Reshaping a nanobody against PhoU

The surface covered by this nanobody was a mostly helical patch on the phosphate transport system regulatory protein PhoU from Sphingomonas. Acidic side chains and glutamines lay among hydrophobic ones, with a short loop alongside. All structures and binding effects here were computed rather than measured, and may be mistaken.

Target sequence: MTDDPLLLRLGQELDYARRMLDAMGDDLCSDPAVVMRHETALQTVDIAGQMLGHIATVIRSSRREEAVELIGMGDLKARLTRRSLG

Starting nanobody: QVQLVETGGGLVQPGGSLRLSCAASGFDFSLYAMGWARQVPGKGLEWVSYIRSSGRATYQDSVKGRFTISRDNAKSTVYLQMNSLKPEDTAVYYCATSAFLFGSDGTLFSWGQGTQVTVSS

Predicted complex (target, then binder):
């Protein structure tokens, strides 16, 4: 893990946001009407939460380029290895 | 190419059981929620069960306590265990997902060709 205290705290905040999204998703998906009407939005909650977790792991790493290569989310990995921001 | 293949349907007597399987390929299965829907003769498509990537499951009221959805991420497969089957469960059952592919402007709604479940004496 990195020894930069700010990066460690940023990673913690990202994990906290991930846990908030997971809790919201669990609450919303317990209602069948929400699932039927908002499936795509619920899918977004799942994906965004997983993105936050992966980013938190990378930020806390002392070897961030290696950490990016271990990401199982292929699209996120590709965006994080891209040289342009576009 | 996203592919979903349902198996396990058949003819069963009331009170019987069936286990449906849906093999998924062409996307990163462990990232996505999966679901089962059914087409009942003379009615529209109706949602049956939903499972988040975490494994959290939700069910339509008419199947709660009788149906169990589960997933095996290592096998890229979602299951529907159907117990205490009733004639009103007769339908074509579809596995479904709303796969989101980064680098495109849209979501991909996918389902398979379906598997017939017939509950009749």
């Amino acid at each position: 893990m990195t020894d930069d205290p700010l990066l460690l705290r940023l990673g913690q905040e990202l994990d906290y946001a991930r846990r908030m999204l997971d809790a919201m998703g669990d609450d919303l998906c317990s209602d069948p009407a929400v699932v039927m009407r908002h499936e795509t939005a619920l899918q977004t909650v799942d994906i965004a939460g997983q993105m936050l977790g992966h980013i938190a792991t990378v930020i806390r790493s002392s070897r961030r380029e290696e950490a990016v290569e271990l990401i199982g989310m292929g699209d996120l990995k590709a965006r994080l290895t891209r040289r342009s921001l576009g | 190419q996203v592919q979903l293949v349902e198996t396990g349907g058949g003819l069963v007597q009331p009170g019987g059981s069936l286990r449906l399987s849906c093999a998924a390929s062409g996307f990163d299965f462990s990232l996505y929620a999966m679901g089962w829907a059914r087409q009942v003769p003379g009615k529209g498509l109706e949602w049956v069960s939903y499972i988040r990537s975490s494994g959290r499951a939700t069910y339509q009221d008419s199947v709660k306590g009788r149906f169990t959805i589960s997933r095996d991420n290592a096998k890229s497969t979602v299951y529907l265990q159907m117990n205490s089957l009733k004639p009103e469960d007769t339908a074509v059952y579809y596995c479904a997902t709303s796969a989101f592919l980064f680098g495109s402007d849209g979501t991909l709604f996918s389902w398979g060709q379906g598997t017939q479940v017939t509950v009749s004496s």

Numbering runs sequentially along each chain and follows no antibody scheme. All three binding loops, CDR1, CDR2 and CDR3, met the target, as did framework Trp47. Each step altered the current lead, meaning the best design up to that point.

The first step, Phe100Ile, replaced a CDR3 ring that only grazed target Ile47. Applied to this binder, it was predicted to benefit binding, and it became the current lead. Ile100 made no lasting contact, but binder Ser98 now rested against target Thr40. The smaller side chain may have let the loop settle closer.

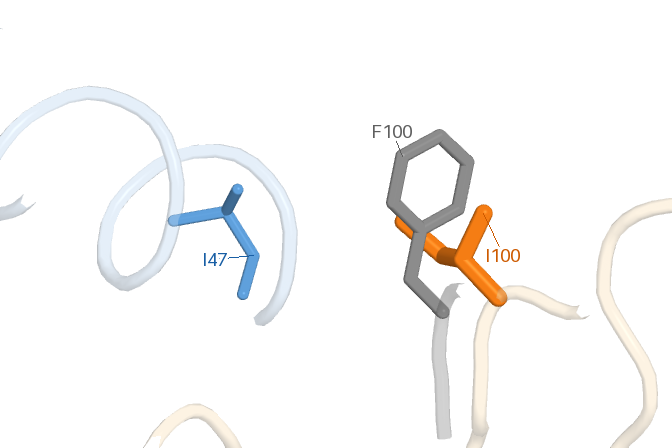
Phe100Ile near target Ile47, with the old side chain gray, the new one orange and the target blue. Only one of the repeated predictions is pictured each time, with dashes for its possible hydrogen bonds; a bond that most other predictions lack is treated as absent in the text.

Leu31Ile in CDR1 came with Ser53Asn in CDR2. Leu31 had touched target Met73 and hydrogen-bonded through its backbone to Gln50, while Ser53 had bonded to target Asp46 and Gln50. The pair greatly impaired predicted binding and was dropped. The nanobody could no longer be placed reliably. Asparagine may have fitted poorly in the serine's site, but neither replacement was isolated.

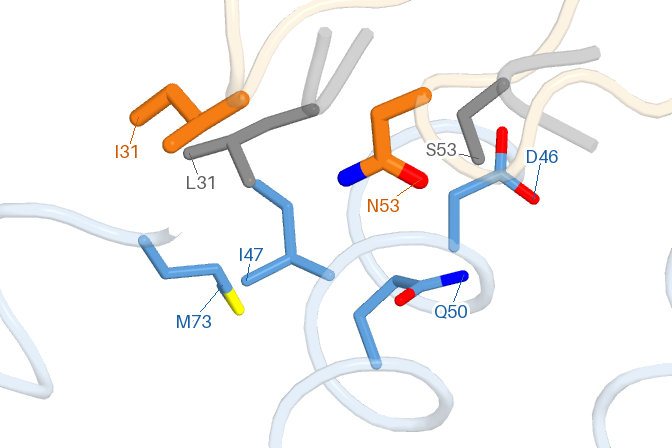
Leu31Ile and Ser53Asn with target Asp46, Ile47, Gln50 and Met73.

Thr107Lys changed a CDR3 residue that lay against target Thr40. Evaluating it suggested poorer predicted binding, so threonine stayed. The lysine found no stable partner, probably because a long, flexible chain could not reproduce the close fit of a short, branched one.

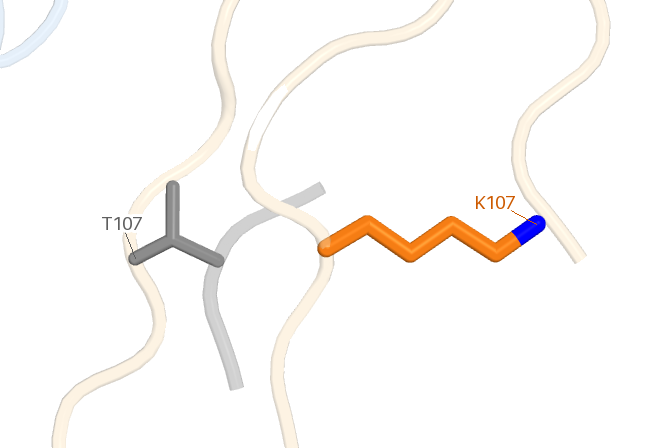
Thr107Lys, with the old binder laid onto the new pose and no target residue near enough to draw.

Thr97Phe replaced a CDR3 residue that hydrogen-bonded to target Gln43. It was predicted to be detrimental and was set aside. The ring only brushed target Glu39 and Gln43. Binder Phe102 gained contact with target Met51, but Ser98 lost its packing against target Thr40. Giving up a hydrogen bond for loosely fitting bulk seemed a poor trade.

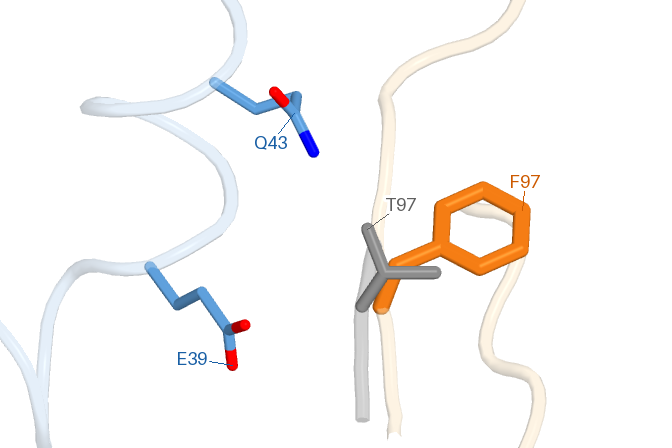
Thr97Phe with target Glu39 and Gln43.

Leu31Ala was paired with Tyr50Ile. Leu31 had contacted target Gln50 and Met73, and Tyr50 in CDR2 had nestled against target Cys29, Val35 and Leu42. Together they sharply weakened modelled binding and were discarded. No dependable arrangement of the complex emerged. Shrinking both side chains plausibly removed hydrophobic packing, though their shares could not be separated.

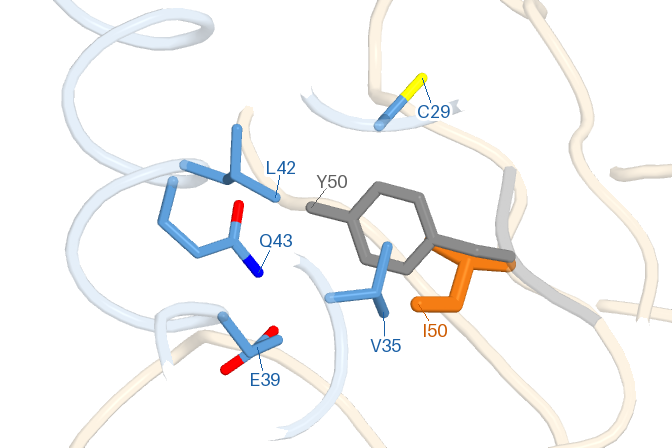
Tyr50Ile, laid onto the earlier pose, with target Cys29, Val35, Glu39, Leu42 and Gln43.

Leu31Asn changed the same CDR1 leucine, beside target Gln50 and Met73, on its own. The calculation suggested better binding, and this became the current lead. Asn31 kept the backbone bond and the Met73 contact while adding a hydrogen bond to Gln50. Binder Ile100 reached target Ile47 and binder Phe102 reached Met51 and Arg79, although binder Arg52 lost packing against Asp46. An amide can both donate and accept hydrogen bonds, which probably suited the neighbouring glutamine.

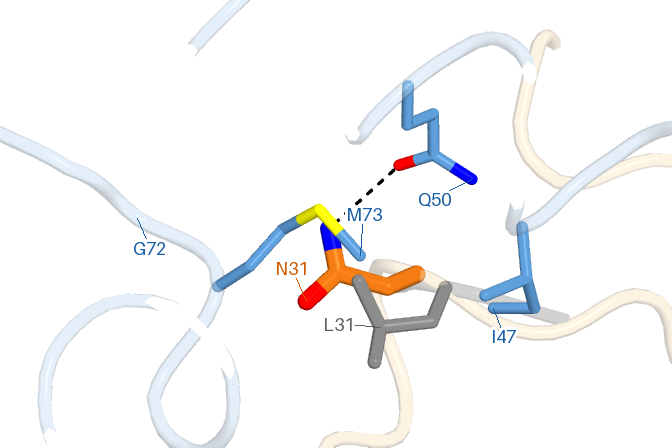
Leu31Asn with target Ile47, Gln50, Gly72 and Met73.

Ser98Asp altered a CDR3 serine whose backbone bonded to target Glu39 and Gln43, and whose hydroxyl bonded to Glu39 and Thr40. In this binder it was predicted to be highly detrimental, and serine was retained. The variant had no trustworthy placement. Aspartate would put a negative charge beside Glu39 while removing a hydrogen-bond donor, a likely cause.

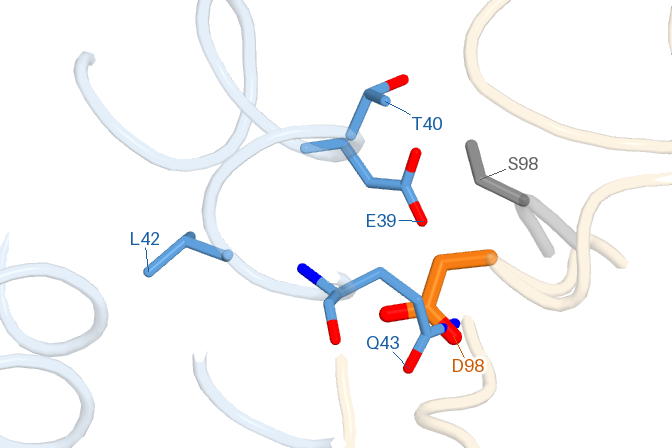
Ser98Asp, laid onto the earlier pose, with target Glu39, Thr40, Leu42 and Gln43.

Phe102Ile removed a CDR3 ring that touched target Met51, Asp75 and Arg79. It severely impaired predicted binding and was not kept. Isoleucine still met Met51 and Arg79 but missed Asp75. Side-chain hydrogen bonds from binder Asn31 to target Gln50 and from binder Ser98 to target Thr40 also disappeared. The broad ring may therefore have steadied the interface beyond its own neighbours.

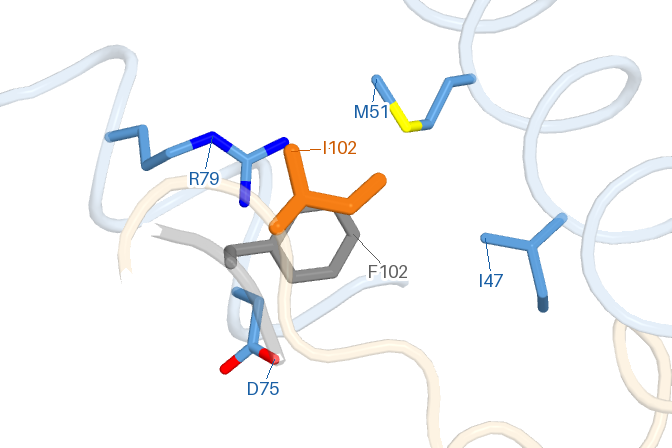
Phe102Ile with target Ile47, Met51, Asp75 and Arg79.

Ser53Pro changed the CDR2 serine that bonded to target Asp46 through its backbone and to Asp46 and Gln50 through its hydroxyl. Modelling suggested much poorer binding, so the current lead stood. No reliable pose was found. Proline has neither a backbone NH nor a hydroxyl, so it presumably could not supply the donors that Asp46 had accepted.

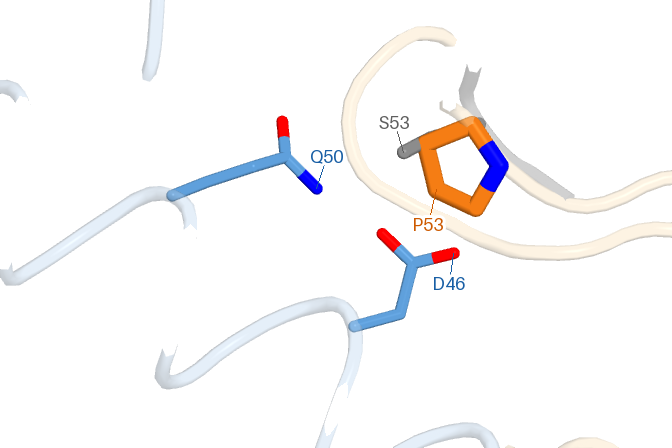
Ser53Pro, laid onto the earlier pose, with target Asp46 and Gln50.

Gly103Glu added a side chain at a CDR3 position with no persistent target contact. It was predicted to harm binding and was left out. Glu103 made a backbone hydrogen bond to target Asp75, and binder Arg52 gained a salt bridge to target Asp22. Binder Asn31 bonded to target His54 and Gly72 but lost its bonds to Gln50. The new contacts apparently did not repay that loss.

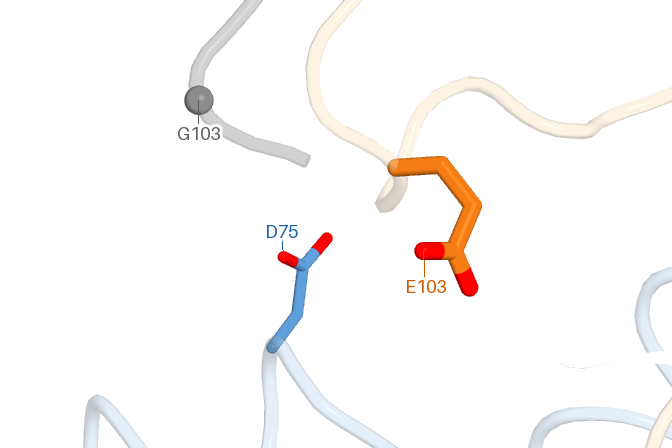
Gly103Glu near target Asp75, with the old binder laid onto the new pose.

Arg56Gly was then combined with Gly103Glu. Arg56 in CDR2 had leaned on target Asp26, whereas Gly103 had no regular partner. The combination greatly reduced computed binding and was rejected. Its position on the target was uncertain. Because Gly103Glu alone had cost less, removing the arginine probably added harm, perhaps by taking positive charge from an acidic patch or loosening the loop.

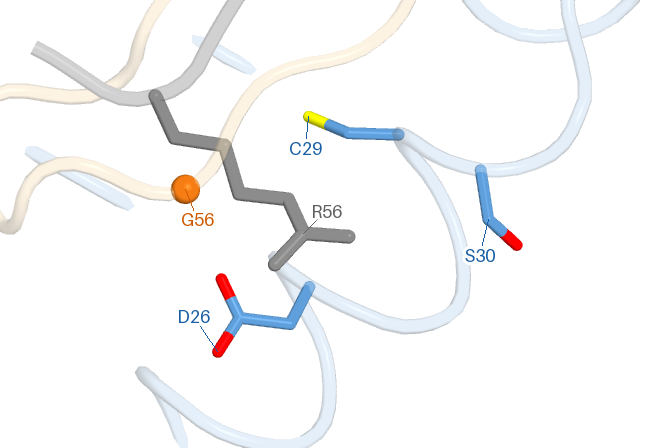
Arg56Gly with target Asp26, Cys29 and Ser30.

Arg52Leu replaced a CDR2 arginine that formed salt bridges with target Asp26 and Asp46, bonded to the backbone of Asp22, and touched Gly25 and Cys29. The prediction pointed to far poorer binding, and arginine stayed. No convincing complex was obtained. Leucine, shorter and uncharged, would probably leave these aspartates without their positive partner.

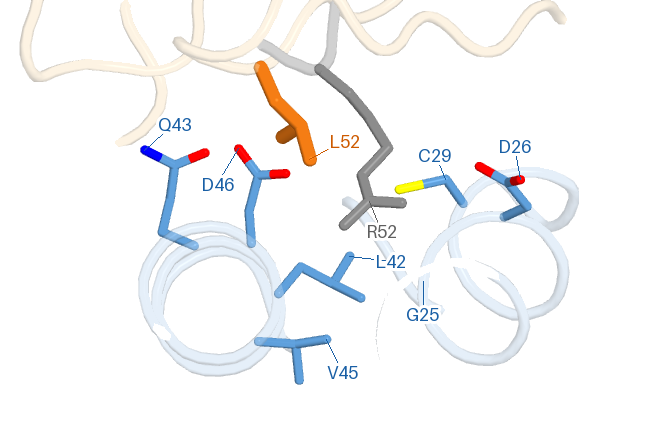
Arg52Leu with target residues including Gly25, Asp26, Cys29 and Asp46.

Ser53Lys and Phe102Asn came together. Ser53 had bonded to target Asp46 and Gln50, and Phe102 had lain against target Met51, Asp75 and Arg79. The pair was predicted to be strongly detrimental and was dropped. The binding geometry was unresolved. Lysine may have been too long despite its complementary charge, and asparagine too small and polar, but either could have dominated.

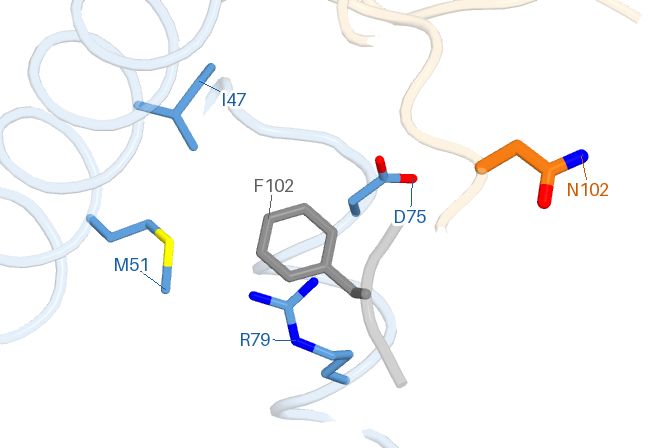
Phe102Asn, laid onto the earlier pose, with target Ile47, Met51, Asp75 and Arg79.

Asp28Glu in CDR1 accompanied Leu101Asp in CDR3. Asp28 had bonded to the backbone of target Gly74 and Asp75, while Leu101 had no consistent contact. The pair improved predicted binding, and both entered the current lead. Glu28 kept the Gly74 bond and touched target Met73, and binder Phe102 gained target Ile47. Binder Asn31 bonded to the backbone of target Gly72, giving up Met73 and its side-chain bond to Gln50, and binder Tyr50 lost contact with target Glu39. Asp101 sat near the like-charged target Asp75, normally a penalty. These mixed changes did not clearly explain the gain, and neither replacement could be credited alone.

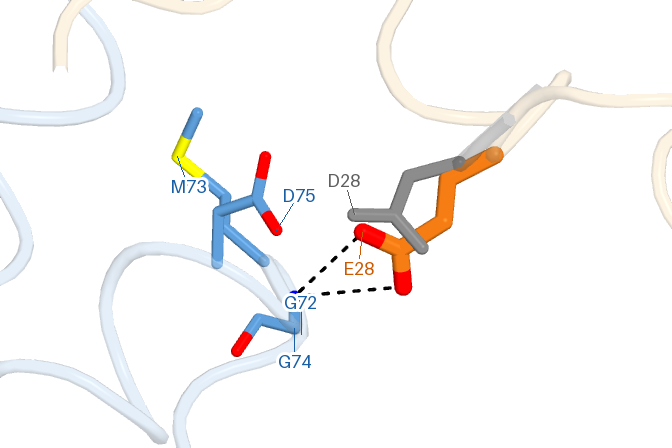
Asp28Glu with target Gly72, Met73, Gly74 and Asp75.

Ala33Gly trimmed a CDR1 residue whose backbone bonded to target Gln43. The calculation suggested poorer binding, so alanine remained. The bond survived, binder Tyr50 regained target Glu39, and binder Thr58 lost target Ser30. The contacts offered little explanation, though glycine may have made the loop too flexible.

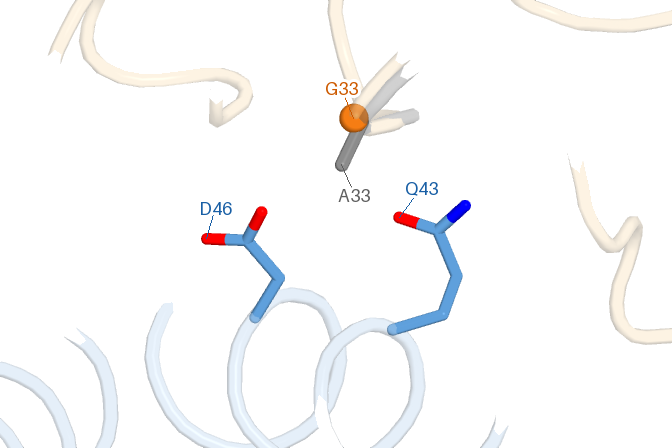
Ala33Gly with target Gln43 and Asp46.

Ala33Gly was next joined by Ser98Asp. Both original residues bonded to target Gln43, and Ser98 also to Glu39 and Thr40. Applied together, the replacements were predicted to be very damaging, and neither was kept. The nanobody had no well-defined placement. The earlier single replacements made aspartate the likelier main cause.

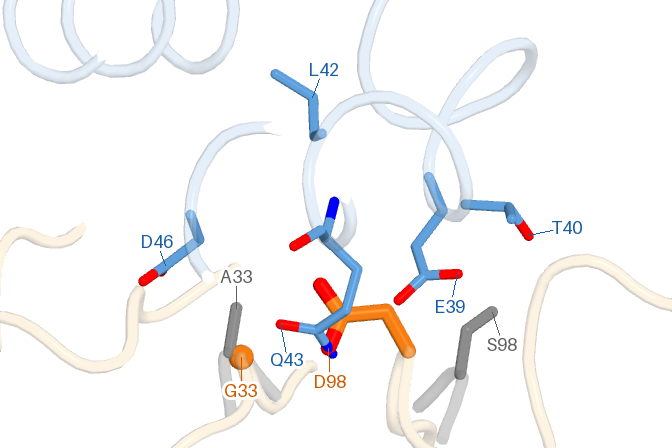
Ser98Asp and Ala33Gly, laid onto the earlier pose, with target Glu39, Thr40, Leu42, Gln43 and Asp46.

Ser98Asp was then tried alone in the current lead, where the serine still engaged target Glu39, Thr40 and Gln43. It greatly impaired modelled binding and was discarded. Again no credible pose emerged, so the loss did not require Ala33Gly, and repulsion from Glu39 remained a plausible reason.

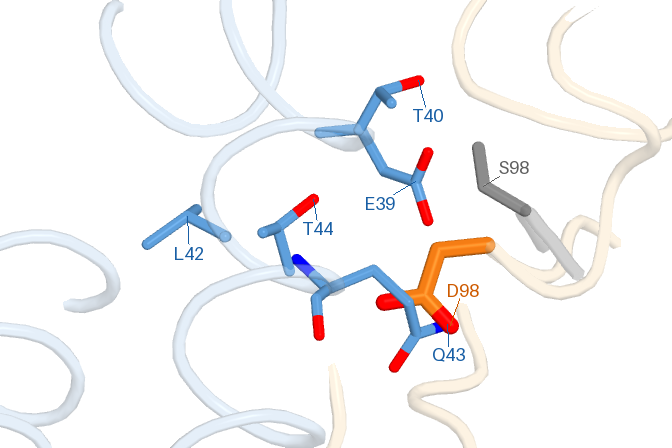
Ser98Asp, laid onto the earlier pose, with target Glu39, Thr40, Leu42, Gln43 and Thr44.

Ser98Asp was also paired with Gly103Glu, changing that same hydrogen-bonding serine and a glycine without a stable partner. Modelling suggested far poorer binding, and the current lead was unchanged. The complex could not be modelled with confidence. Aspartate alone had sufficed for such a loss, and another acid was unlikely to relieve it.

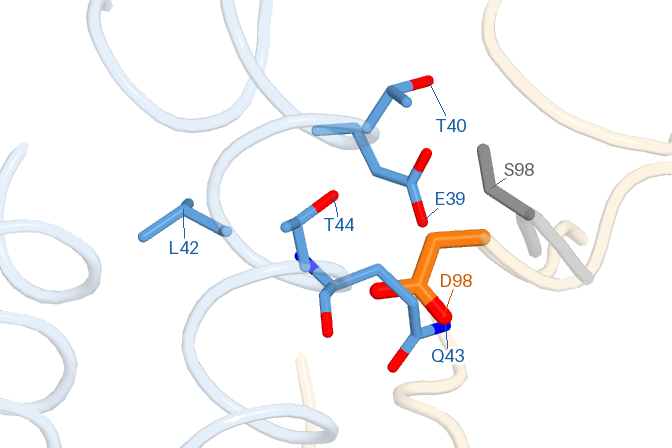
Ser98Asp from the paired variant, laid onto the earlier pose, with target Glu39, Thr40, Leu42, Gln43 and Thr44.

The best design overall carried Asp28Glu, Leu31Asn, Phe100Ile and Leu101Asp. It was predicted to bind far better than the starting nanobody, with a confidently modelled interface.

Final sequence: QVQLVETGGGLVQPGGSLRLSCAASGFEFSNYAMGWARQVPGKGLEWVSYIRSSGRATYQDSVKGRFTISRDNAKSTVYLQMNSLKPEDTAVYYCATSAIDFGSDGTLFSWGQGTQVTVSS

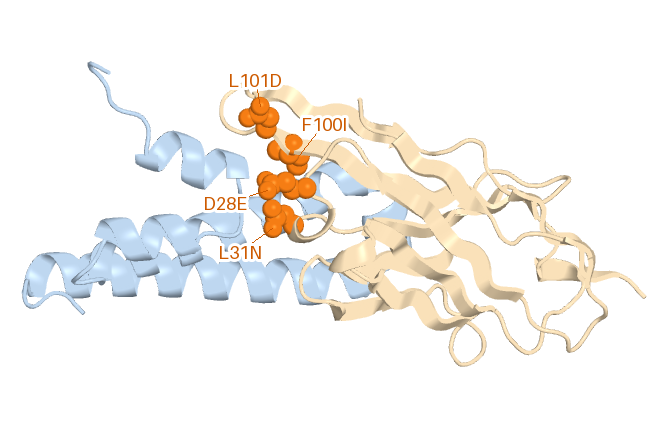
The whole final complex, with the target pale blue, the binder pale orange and side chains that differ from the start as orange spheres.

For this target, the predictions favored small hydroxyl-bearing residues against the polar parts of the helices: binder Ser53 at target Asp46 and Gln50, and binder Thr97, Ser98 and Thr107 around target Glu39, Thr40 and Gln43. They favored arginines at binder positions 52 and 56, facing target Asp26. Aromatic rings covered the hydrophobic parts, with binder Phe102 on target Ile47 and Met51, and binder Tyr50 and Trp47 around target Val35, although Tyr50 was never changed alone and Trp47 was untested.

The predicted gains came from an amide at binder position 31, isoleucine in place of the ring at 100, and Glu28 with Asp101 as a pair. The predictions argued most strongly against an acid at 98, proline at 53, and an aliphatic substitute for Arg52 or Phe102. They also disfavored a ring at 97, lysine at 107, glycine at 33 and glutamate at 103, even where new contacts appeared.